The target is the LINE-1 retrotransposable element ORF1 protein from Artiodactyla.

Target sequence: MKNTITEIKNSLETTNSRIQEAEEQISGVEDRLVEITNAEQKREKRLKRNEESLRELWDNIKCTNIHIIGVPEGEEREKGTAKIFEEIIAKNFPNMGKEPLTQIQEAQRVPYKINPRRNIPRHILIKLTKIKDREKILKVAREKKQITYKGTPIRVLADFSAETLQAGREWHNIP

Starting binder sequence: NRRLRRIARILLRRARRQLARASSPAERYRIAQYYANIVRRLAHRLDDDYVYYDFLDALYELMQ

Backbone model:
């Protein structure tokens, strides 16, 4: 009778120790799950931030400027550079110029300083609000044989920007 | 800025050689972007923007 009670008591102590060990192992697994979850959340935040940075680079590429080359100096005095651009579009790109949604964000001569020693008109820089409008204009400009302003031959070309070069490498990895 | 214009001429000559060897429109565009951006940064840093636009004009002629 006493030996049986002592054996049961020892067996209970052994069982309790094994339960404690199991609880410690479960707690360790739970700690590891928290660590893994936190690391995954950190990774997800990094990925989201990288996606936002790539989207910003993409938007900068899409904001690449248009250059108009060959418009005589001083034409903008009467009506501004934005109006000159609108007339070029209306004359040479009739499907584009009839849409009221071609929005000009910037329109100016570049560089700002006039160099009186130069005979060549400065470029007119155009930045459009809508990237689709820019792409349409540049595509049509590449296809047309001649683009004119008041009978004068002009060129409508894209600027080669730093954002376009760097994003071009990374862009190939983005659908 | 006499030195910047000299550098721009050297870079244009290199661009011409690389454009002549380029096998696709995409490669030609990347070559043009590479050299235009170098000259743009140098022209901006040295406060002589006309060198950049003169370089662009020459580069557009090469891209025809």
């Amino acid at each position: 009778m006493k030996n049986t009670i002592t054996e049961i008591k020892n067996s209970l102590e052994t069982t309790n120790s094994r339960i404690q060990e199991a609880e410690e192992q479960i707690s360790g697994v739970e700690d590891r799950l928290v660590e893994i979850t936190n690391a995954e959340q950190k990774r997800e935040k990094r990925l989201k931030r990288n996606e936002e940075s790539l989207r910003e680079l993409w938007d900068n590429i899409k904001c690449t400027n248009i250059h108009i080359i060959g418009v005589p100096e001083g034409e903008e005095r009467e009506k501004g550079t934005a109006k000159i651009f609108e007339e070029i579009i209306a004359k040479n790109f009739p499907n584009m110029g009839k849409e009221p949604l071609t929005q000009i964000q910037e329109a100016q001569r570049v560089p700002y300083k006039i160099n009186p020693r130069r005979n060549i008109p400065r470029h007119i820089l155009i930045k459009l609000t809508k990237i689709k409008d820019r792409e349409k204009i540049l595509k049509v400009a590449r296809e047309k044989k001649q683009i004119t302003y008041k009978g004068t031959p002009i060129r409508v070309l894209a600027d080669f920007s730093a954002e376009t070069l760097q994003a071009g490498r990374e862009w190939h990895n983005i659908p | 800025n006499r030195r910047l214009r000299r550098i721009a001429r050297i870079l244009l000559r290199r661009a011409r050689r690389q454009l002549a060897r380029a096998s696709s429109p995409a490669e030609r565009y990347r070559i043009a972007q590479y050299y235009a951006n170098i000259v743009r940064r140098l022209a901006h840093r040295l406060d002589d923007d006309y060198v950049y636009y003169d370089f662009l004009d020459a580069l557009y002629e090469l891209m025809q």

All structures and outcomes here come from a structure prediction model, and none has been tested by experiment.

## Mutant 1: binder position 33

The first substitution is glutamine 33 to asparagine, in the binder's second helix, where the glutamine rests against target Phe160. The mutant ranks about level with the starting design and is not kept. Asn33 hydrogen-bonds to the backbone of target Phe160 and Ser161, apparently an even trade for the lost packing.

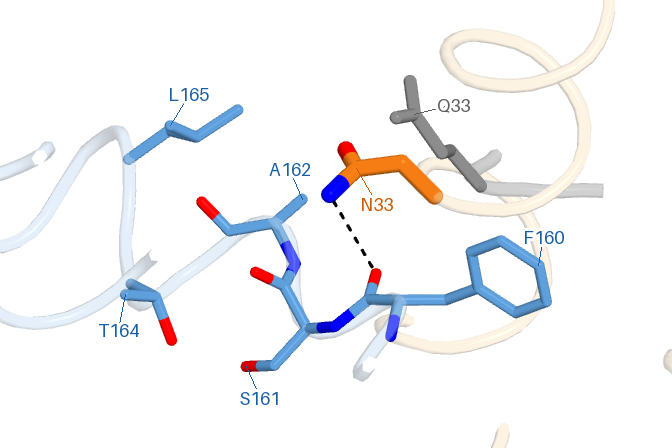
Glutamine 33 to asparagine near target Phe160, Ser161 and Ala162, with the old side chain gray, the new one orange and target residues blue. The close-ups each come from a single predicted structure, whose polar contacts are dashed; some don't hold up in repeat predictions, and the text doesn't count them.

## Mutant 2: binder position 57

Aspartate 57 to tyrosine replaces a third-helix residue that hydrogen-bonds to target His123. Predicted binding is weaker than for the starting design. The model cannot place this mutant reliably, so there are no new contacts to read. A bulky, uncharged ring may be a poor match for a site near target Arg155.

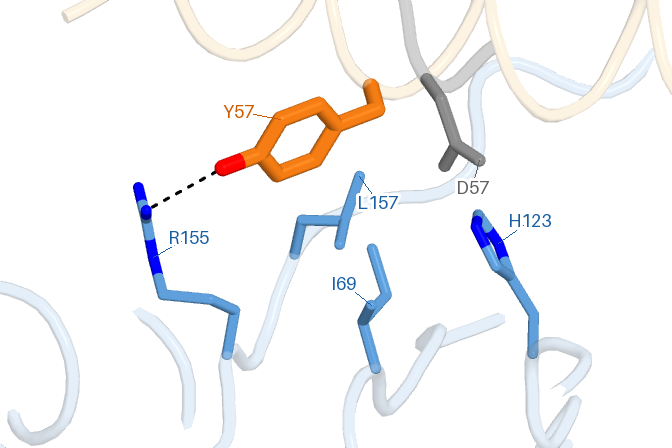
Aspartate 57 to tyrosine, with target Ile69, His123, Arg155 and Leu157.

## Mutant 3: binder position 60

Next is tyrosine 60 to methionine. This third-helix tyrosine lies against target Ile69, Leu157 and Phe160 and hydrogen-bonds to the backbone of Ala158. The mutant is inferior by the score, and its placement is uncertain. Methionine is hydrophobic, but probably cannot stand in for a broad, rigid ring.

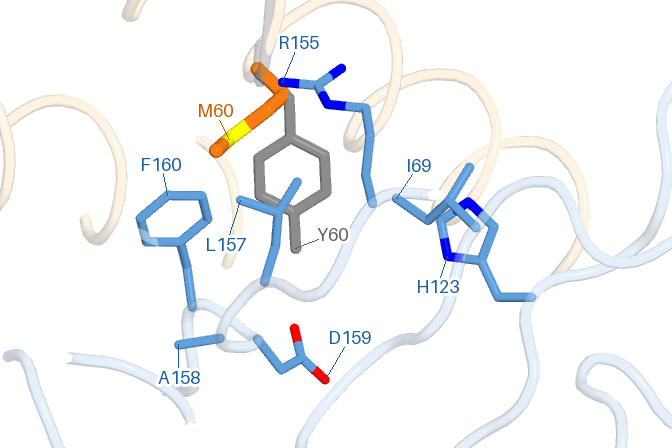
Tyrosine 60 to methionine, overlaid on the earlier pose, with target Ile69, Leu157, Ala158 and Phe160.

## Mutant 4: binder position 53

Tyrosine 53 to lysine changes a third-helix residue nestled among target His67, Val110, Pro111 and His123. The substitution is predicted to impair binding severely. No dependable pose emerges. Lysine likely covers these rings and nonpolar groups poorly, and it brings positive charge to an already basic region.

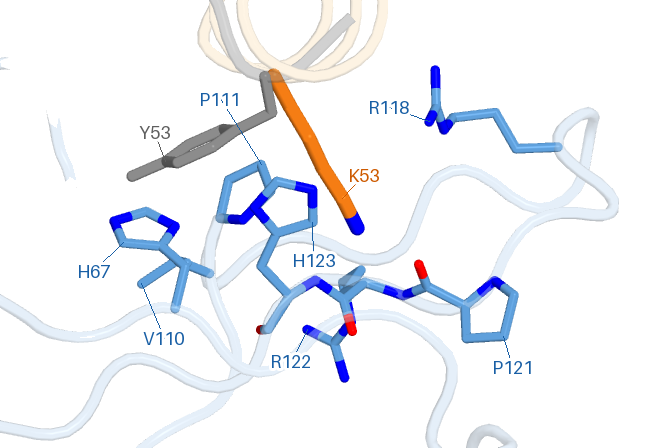
Tyrosine 53 to lysine, overlaid on the earlier pose, with target His67, Val110, Pro111 and His123.

## Mutant 5: binder position 52

In tyrosine 52 to arginine, the old residue, also in the third helix, only grazes target Asp159. The ranking is essentially unchanged, and the starting design stays. Arg52 hydrogen-bonds to target Ser161, which binder Arg40 now also touches. These additions seem to count for little, and no salt bridge to Asp159 appears.

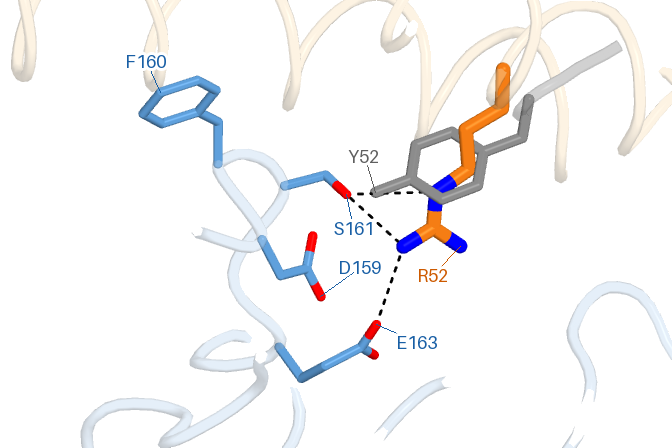
Tyrosine 52 to arginine, with target Asp159, Ser161 and Glu163.

## Mutant 6: binder position 29

Tyrosine 29 to asparagine removes a second-helix ring that leans on target Phe160. Predicted binding is about as strong as before, and the substitution is not kept. The binder shifts, and Asn29 hardly reaches Phe160. Several other binder residues surround that phenylalanine, which may make this one dispensable.

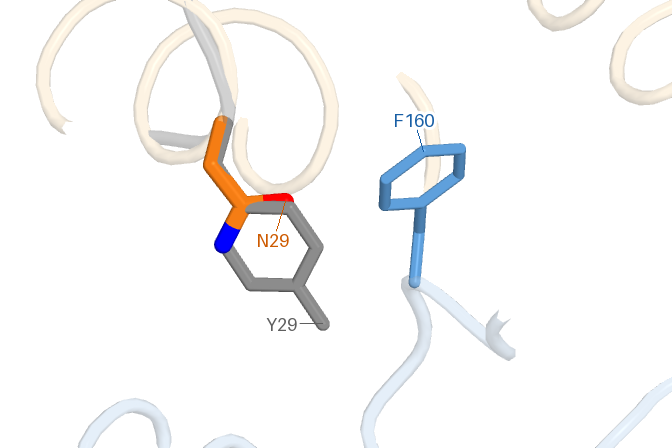
Tyrosine 29 to asparagine beside target Phe160, with the old binder overlaid on the new pose.

## Mutant 7: binder position 57

Aspartate 57 to glutamate lengthens by one carbon the acid that hydrogen-bonds to target His123. This mutant ranks higher than the starting design and becomes the best design so far.

Glu57 keeps the hydrogen bond, forms a salt bridge with target Arg155, and lies along Ile69, His123 and Leu157. Binder Tyr29 gains contact with target Lys62, and binder Gln33 with target Trp58 and Ala162, while binder Tyr60 loses target Ile69 and its bond to Ala158. The likely advantage is extra reach with the negative charge retained, a combination tyrosine did not offer.

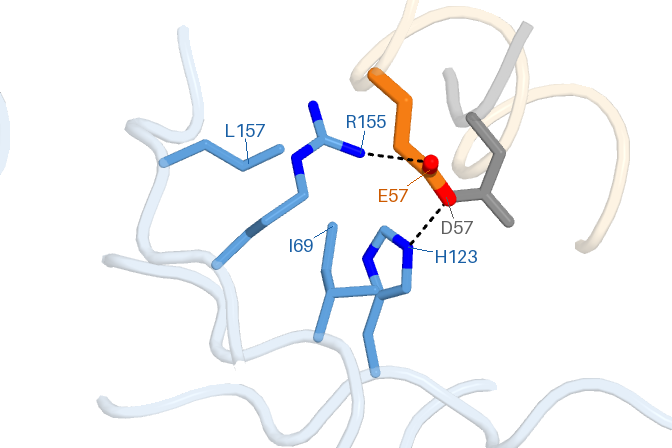
Aspartate 57 to glutamate, with target Ile69, His123, Arg155 and Leu157.

## Mutant 8: binder position 64

With Glu57 carried forward, glutamine 64 to glutamate alters the binder's last residue, which brushes target Arg142. The mutant ranks worse than the best design so far. Despite its charge, Glu64 also just brushes the arginine. The binder moves, and its Tyr29 and Gln33 lose target Lys62 and Trp58, which may matter more than the local change.

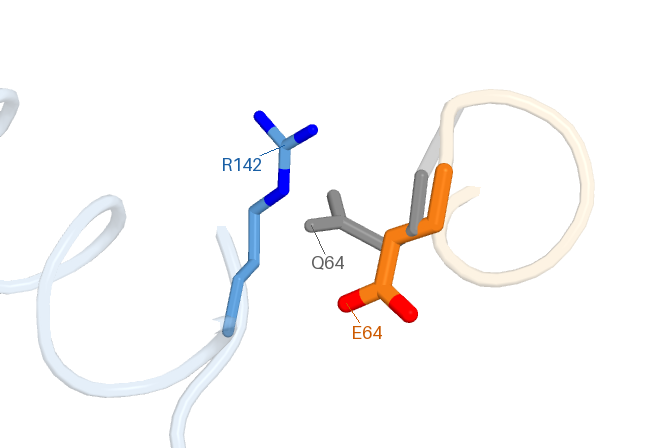
Glutamine 64 to glutamate beside target Arg142, with the old binder overlaid on the new pose.

## Mutant 9: binder position 60

Tyrosine 60 to valine shrinks a residue that now covers target Leu157, Ala158 and Phe160. The substitution is predicted to impair binding. Val60 still touches Leu157 and Phe160 but not Ala158, and binder Leu56 loses target Leu157. As with methionine, hydrophobic character alone appears insufficient.

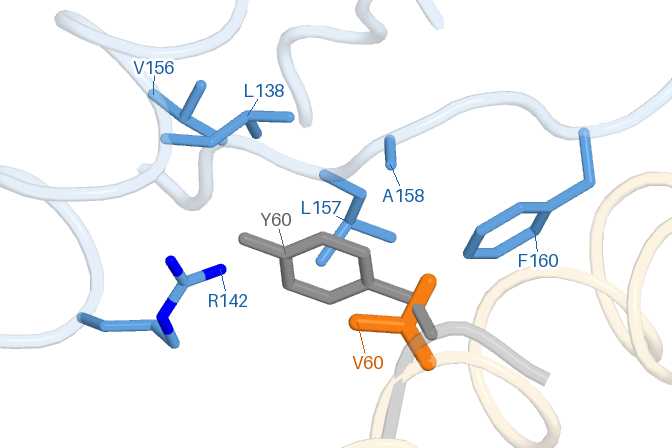
Tyrosine 60 to valine, with target Leu157, Ala158 and Phe160.

## Mutant 10: binder position 44

Histidine 44 to lysine changes a second-helix residue with no persistent target contact. The mutant ranks lower. Lys44 finds no lasting partner either, and binder Gln33 loses target Trp58. The contacts offer no clear explanation.

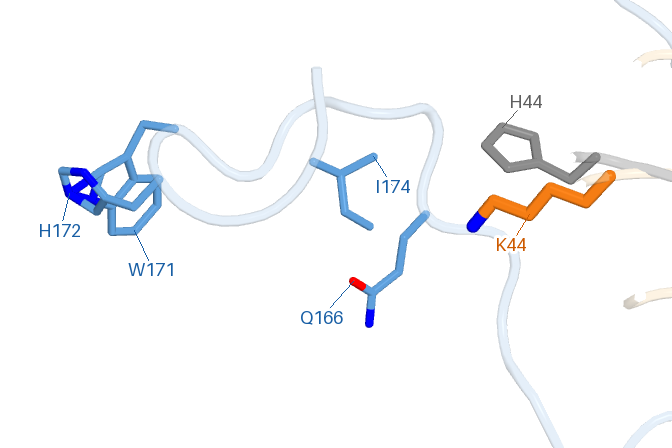
Histidine 44 to lysine, with target Gln166, Trp171, His172 and Ile174.

## Mutant 11: binder position 53

Tyrosine 53 to lysine is now tried alongside Glu57, with the tyrosine still set against target His67, Val110, Pro111 and His123. Predicted binding is far weaker than for the best design so far. Again the model finds no trustworthy placement, suggesting that this ring anchors the binder with either acid at position 57.

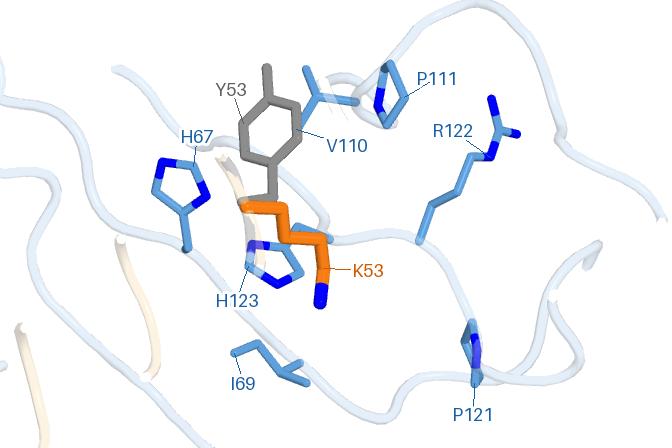
Tyrosine 53 to lysine, overlaid on the earlier pose, with target His67, Ile69, Val110, Pro111 and His123.

## Mutant 12: binder position 33

Glutamine 33 to arginine replaces a residue now touching target Trp58 and Ala162. By the score, the mutant is inferior. Arg33 contacts Phe160 and Ala162 but not Trp58, the pose changes, and binder Tyr29 loses target Lys62. Since the smaller asparagine was tolerated earlier, arginine's length or charge may be the difficulty.

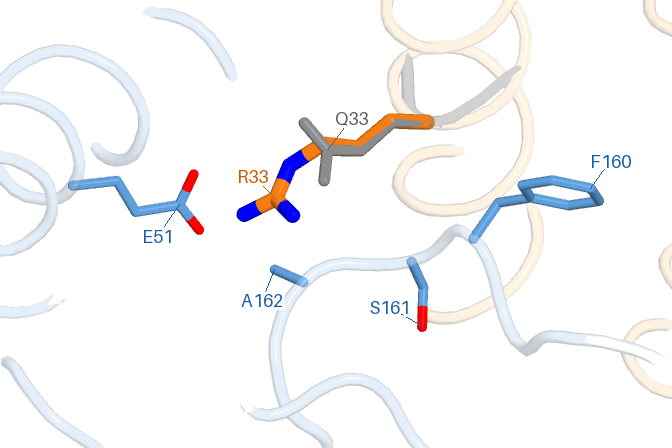
Glutamine 33 to arginine near target Phe160 and Ala162, with the old binder overlaid on the new pose.

## Mutant 13: binder position 56

Leucine 56 to isoleucine moves the branch point of a third-helix side chain that sits against target His67, Leu157, Asp159 and Phe160. This mutant ranks worse. Ile56 only skims target Ala158, Asp159 and Phe160. Binder Glu57 leaves target His123 and lies closer against Arg155, and binder Gln33 loses target Trp58. Isoleucine seems to give up leucine's fit with little in return.

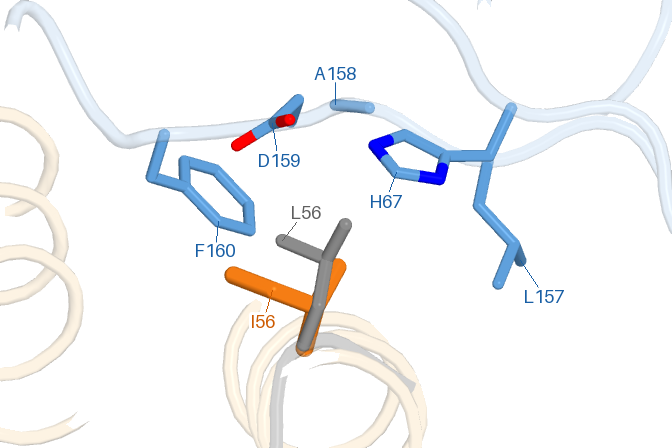
Leucine 56 to isoleucine, with target His67 and Leu157 through Phe160.

## Mutant 14: binder position 40

Arginine 40 to lysine changes a second-helix residue that hydrogen-bonds to target Ser161 and rests on Ser161 and Trp171. The substitution is predicted to improve binding and joins Glu57 in the best design so far. Lys40 keeps only the hydrogen bond, while binder Gln33 gains one to the backbone of target Phe160. Perhaps the slimmer side chain lets the helix settle better against this target loop.

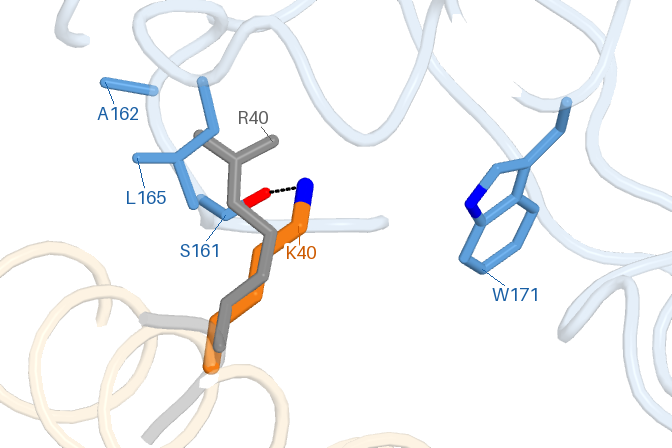
Arginine 40 to lysine, with target Ser161, Ala162, Leu165 and Trp171.

## Mutant 15: binder position 50

Tyrosine 50 to valine comes early in the third helix. The tyrosine contacts target Pro111, Asn115, Arg118 and Arg122 and hydrogen-bonds to the backbone of Lys113 and Asn115. The mutant ranks far lower than the best design so far. Val50 reaches only Arg118, the binder shifts, and its Tyr29 loses target Lys62. Valine lacks both the ring and the hydroxyl that probably secure this target loop.

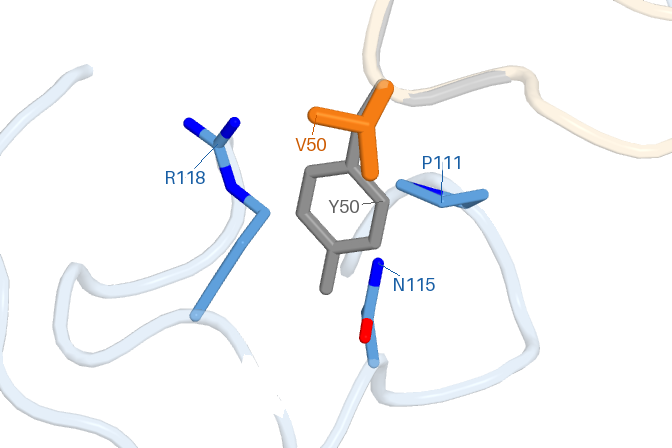
Tyrosine 50 to valine near target Pro111, Asn115 and Arg118, with the old binder overlaid on the new pose.

## Mutant 16: binder position 60

Tyrosine 60 to arginine puts a charged chain in place of the ring on target Leu157, Ala158 and Phe160. Predicted binding is much weaker. Arg60 touches Leu157 and Phe160 and hydrogen-bonds to target His67 and the Ala158 backbone. However, the pose moves, binder Leu56 loses target His67 and Leu157, and binder Tyr29 loses target Lys62. The new bonds apparently cannot offset disturbed packing and a charge on a largely nonpolar patch.

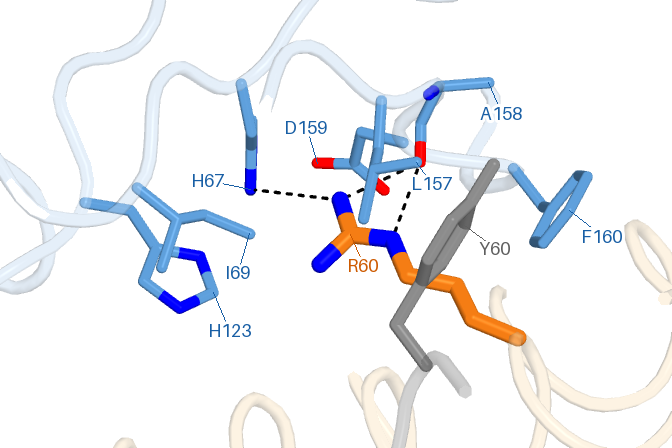
Tyrosine 60 to arginine, with target His67, Leu157, Ala158 and Phe160.

## Mutant 17: binder position 60

Tyrosine 60 to tryptophan enlarges the ring over target Leu157, Ala158 and Phe160. The mutant is comparable by the score, so tyrosine stays. Trp60 preserves those contacts and adds target Leu138, while binder Gln64 loses target Arg142. Set beside methionine, valine and arginine, this suggests that the site prefers a large aromatic residue.

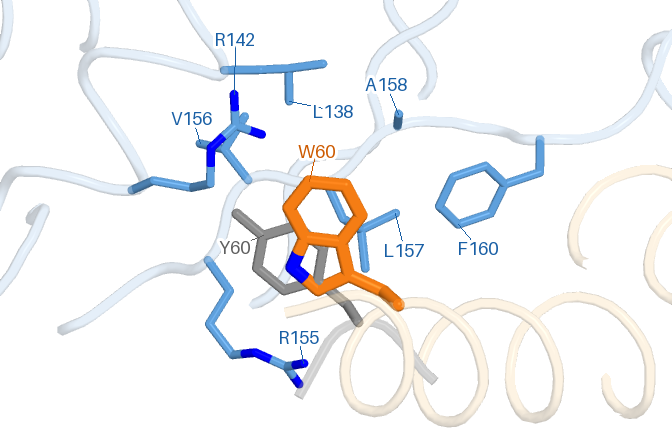
Tyrosine 60 to tryptophan, with target Leu138, Arg142, Leu157, Ala158 and Phe160.

## Mutant 18: binder position 56

Leucine 56 to asparagine introduces a polar group where leucine meets target His67, Leu157, Asp159 and Phe160. The mutant is superior by the score and becomes the best design so far.

Asn56 hydrogen-bonds to the backbone of target Ala158 and Phe160. Binder Glu57 gains packing against target Arg155 but loses its bond to His123. Binder Tyr53 also loses target His123, and binder Gln33 its bond to target Phe160. The amide probably satisfies backbone groups that neither leucine nor isoleucine can, outweighing these losses.

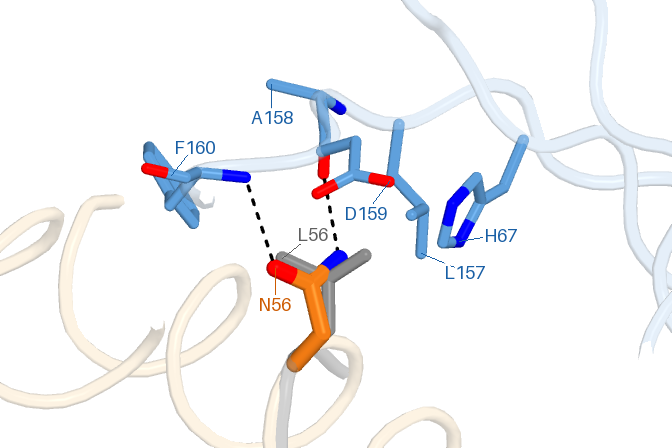
Leucine 56 to asparagine, with target His67, Ala158, Asp159 and Phe160.

## Mutant 19: binder position 61

Glutamate 61 to aspartate shortens a third-helix residue that forms a salt bridge with target Arg155. The ranking hardly moves, and the substitution is not kept. Asp61 maintains the bridge, although the binder shifts and its Glu57 no longer lies against Arg155. Either length of acid seems adequate here.

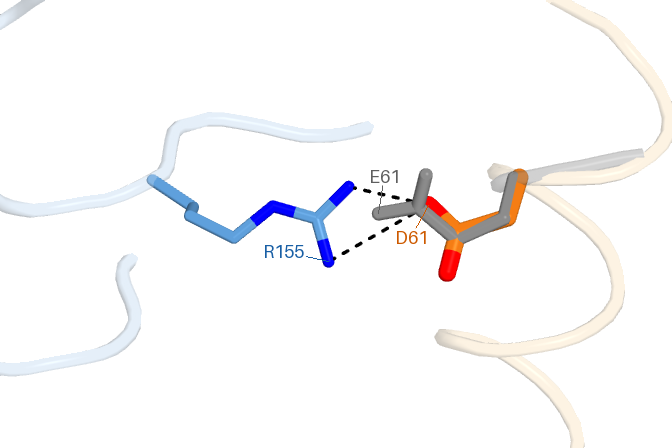
Glutamate 61 to aspartate, with target Arg155.

## The final design

The best design overall is mutant 18, which combines aspartate 57 to glutamate, arginine 40 to lysine and leucine 56 to asparagine. It ranks far better than the starting design, and its interface is predicted with confidence.

Final binder sequence: NRRLRRIARILLRRARRQLARASSPAERYRIAQYYANIVKRLAHRLDDDYVYYDFNEALYELMQ

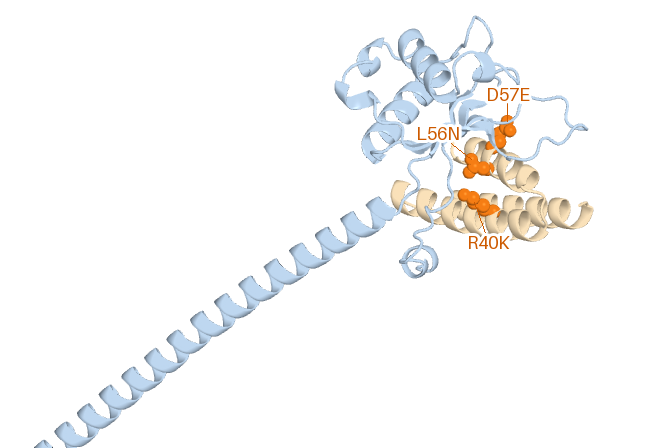
The final complex, with the target pale blue, the binder pale orange and the substituted side chains as orange spheres.

## What the target wants from a binder

The predictions favor aromatic anchors along the binder's third helix. Tyr50 holds the target loop that includes Pro111 and Asn115, Tyr53 covers target His67, Val110 and Pro111, and tyrosine or tryptophan at 60 covers target Leu157, Ala158 and Phe160. Target Phe160 is further enclosed by binder Tyr29, Ala32, Ala36, Leu59 and Met63, of which only Tyr29 was varied.

They also favor well-placed polar groups: asparagine at binder position 56 for the target backbone at Ala158 and Phe160, lysine at 40 for target Ser161, and glutamate at 57 with either acid at 61 for target Arg155. Binder Asp47 and Asp54 pair with target Lys113 and Arg118, though neither was tested.

The predictions disfavor nonaromatic replacements for the anchors, especially valine at binder position 50, lysine at 53 and arginine at 60. They also count against tyrosine at 57, isoleucine at 56, arginine at 33, lysine at 44 and glutamate at 64. An added charge or hydrogen bond appears worthwhile only when the anchoring rings stay seated.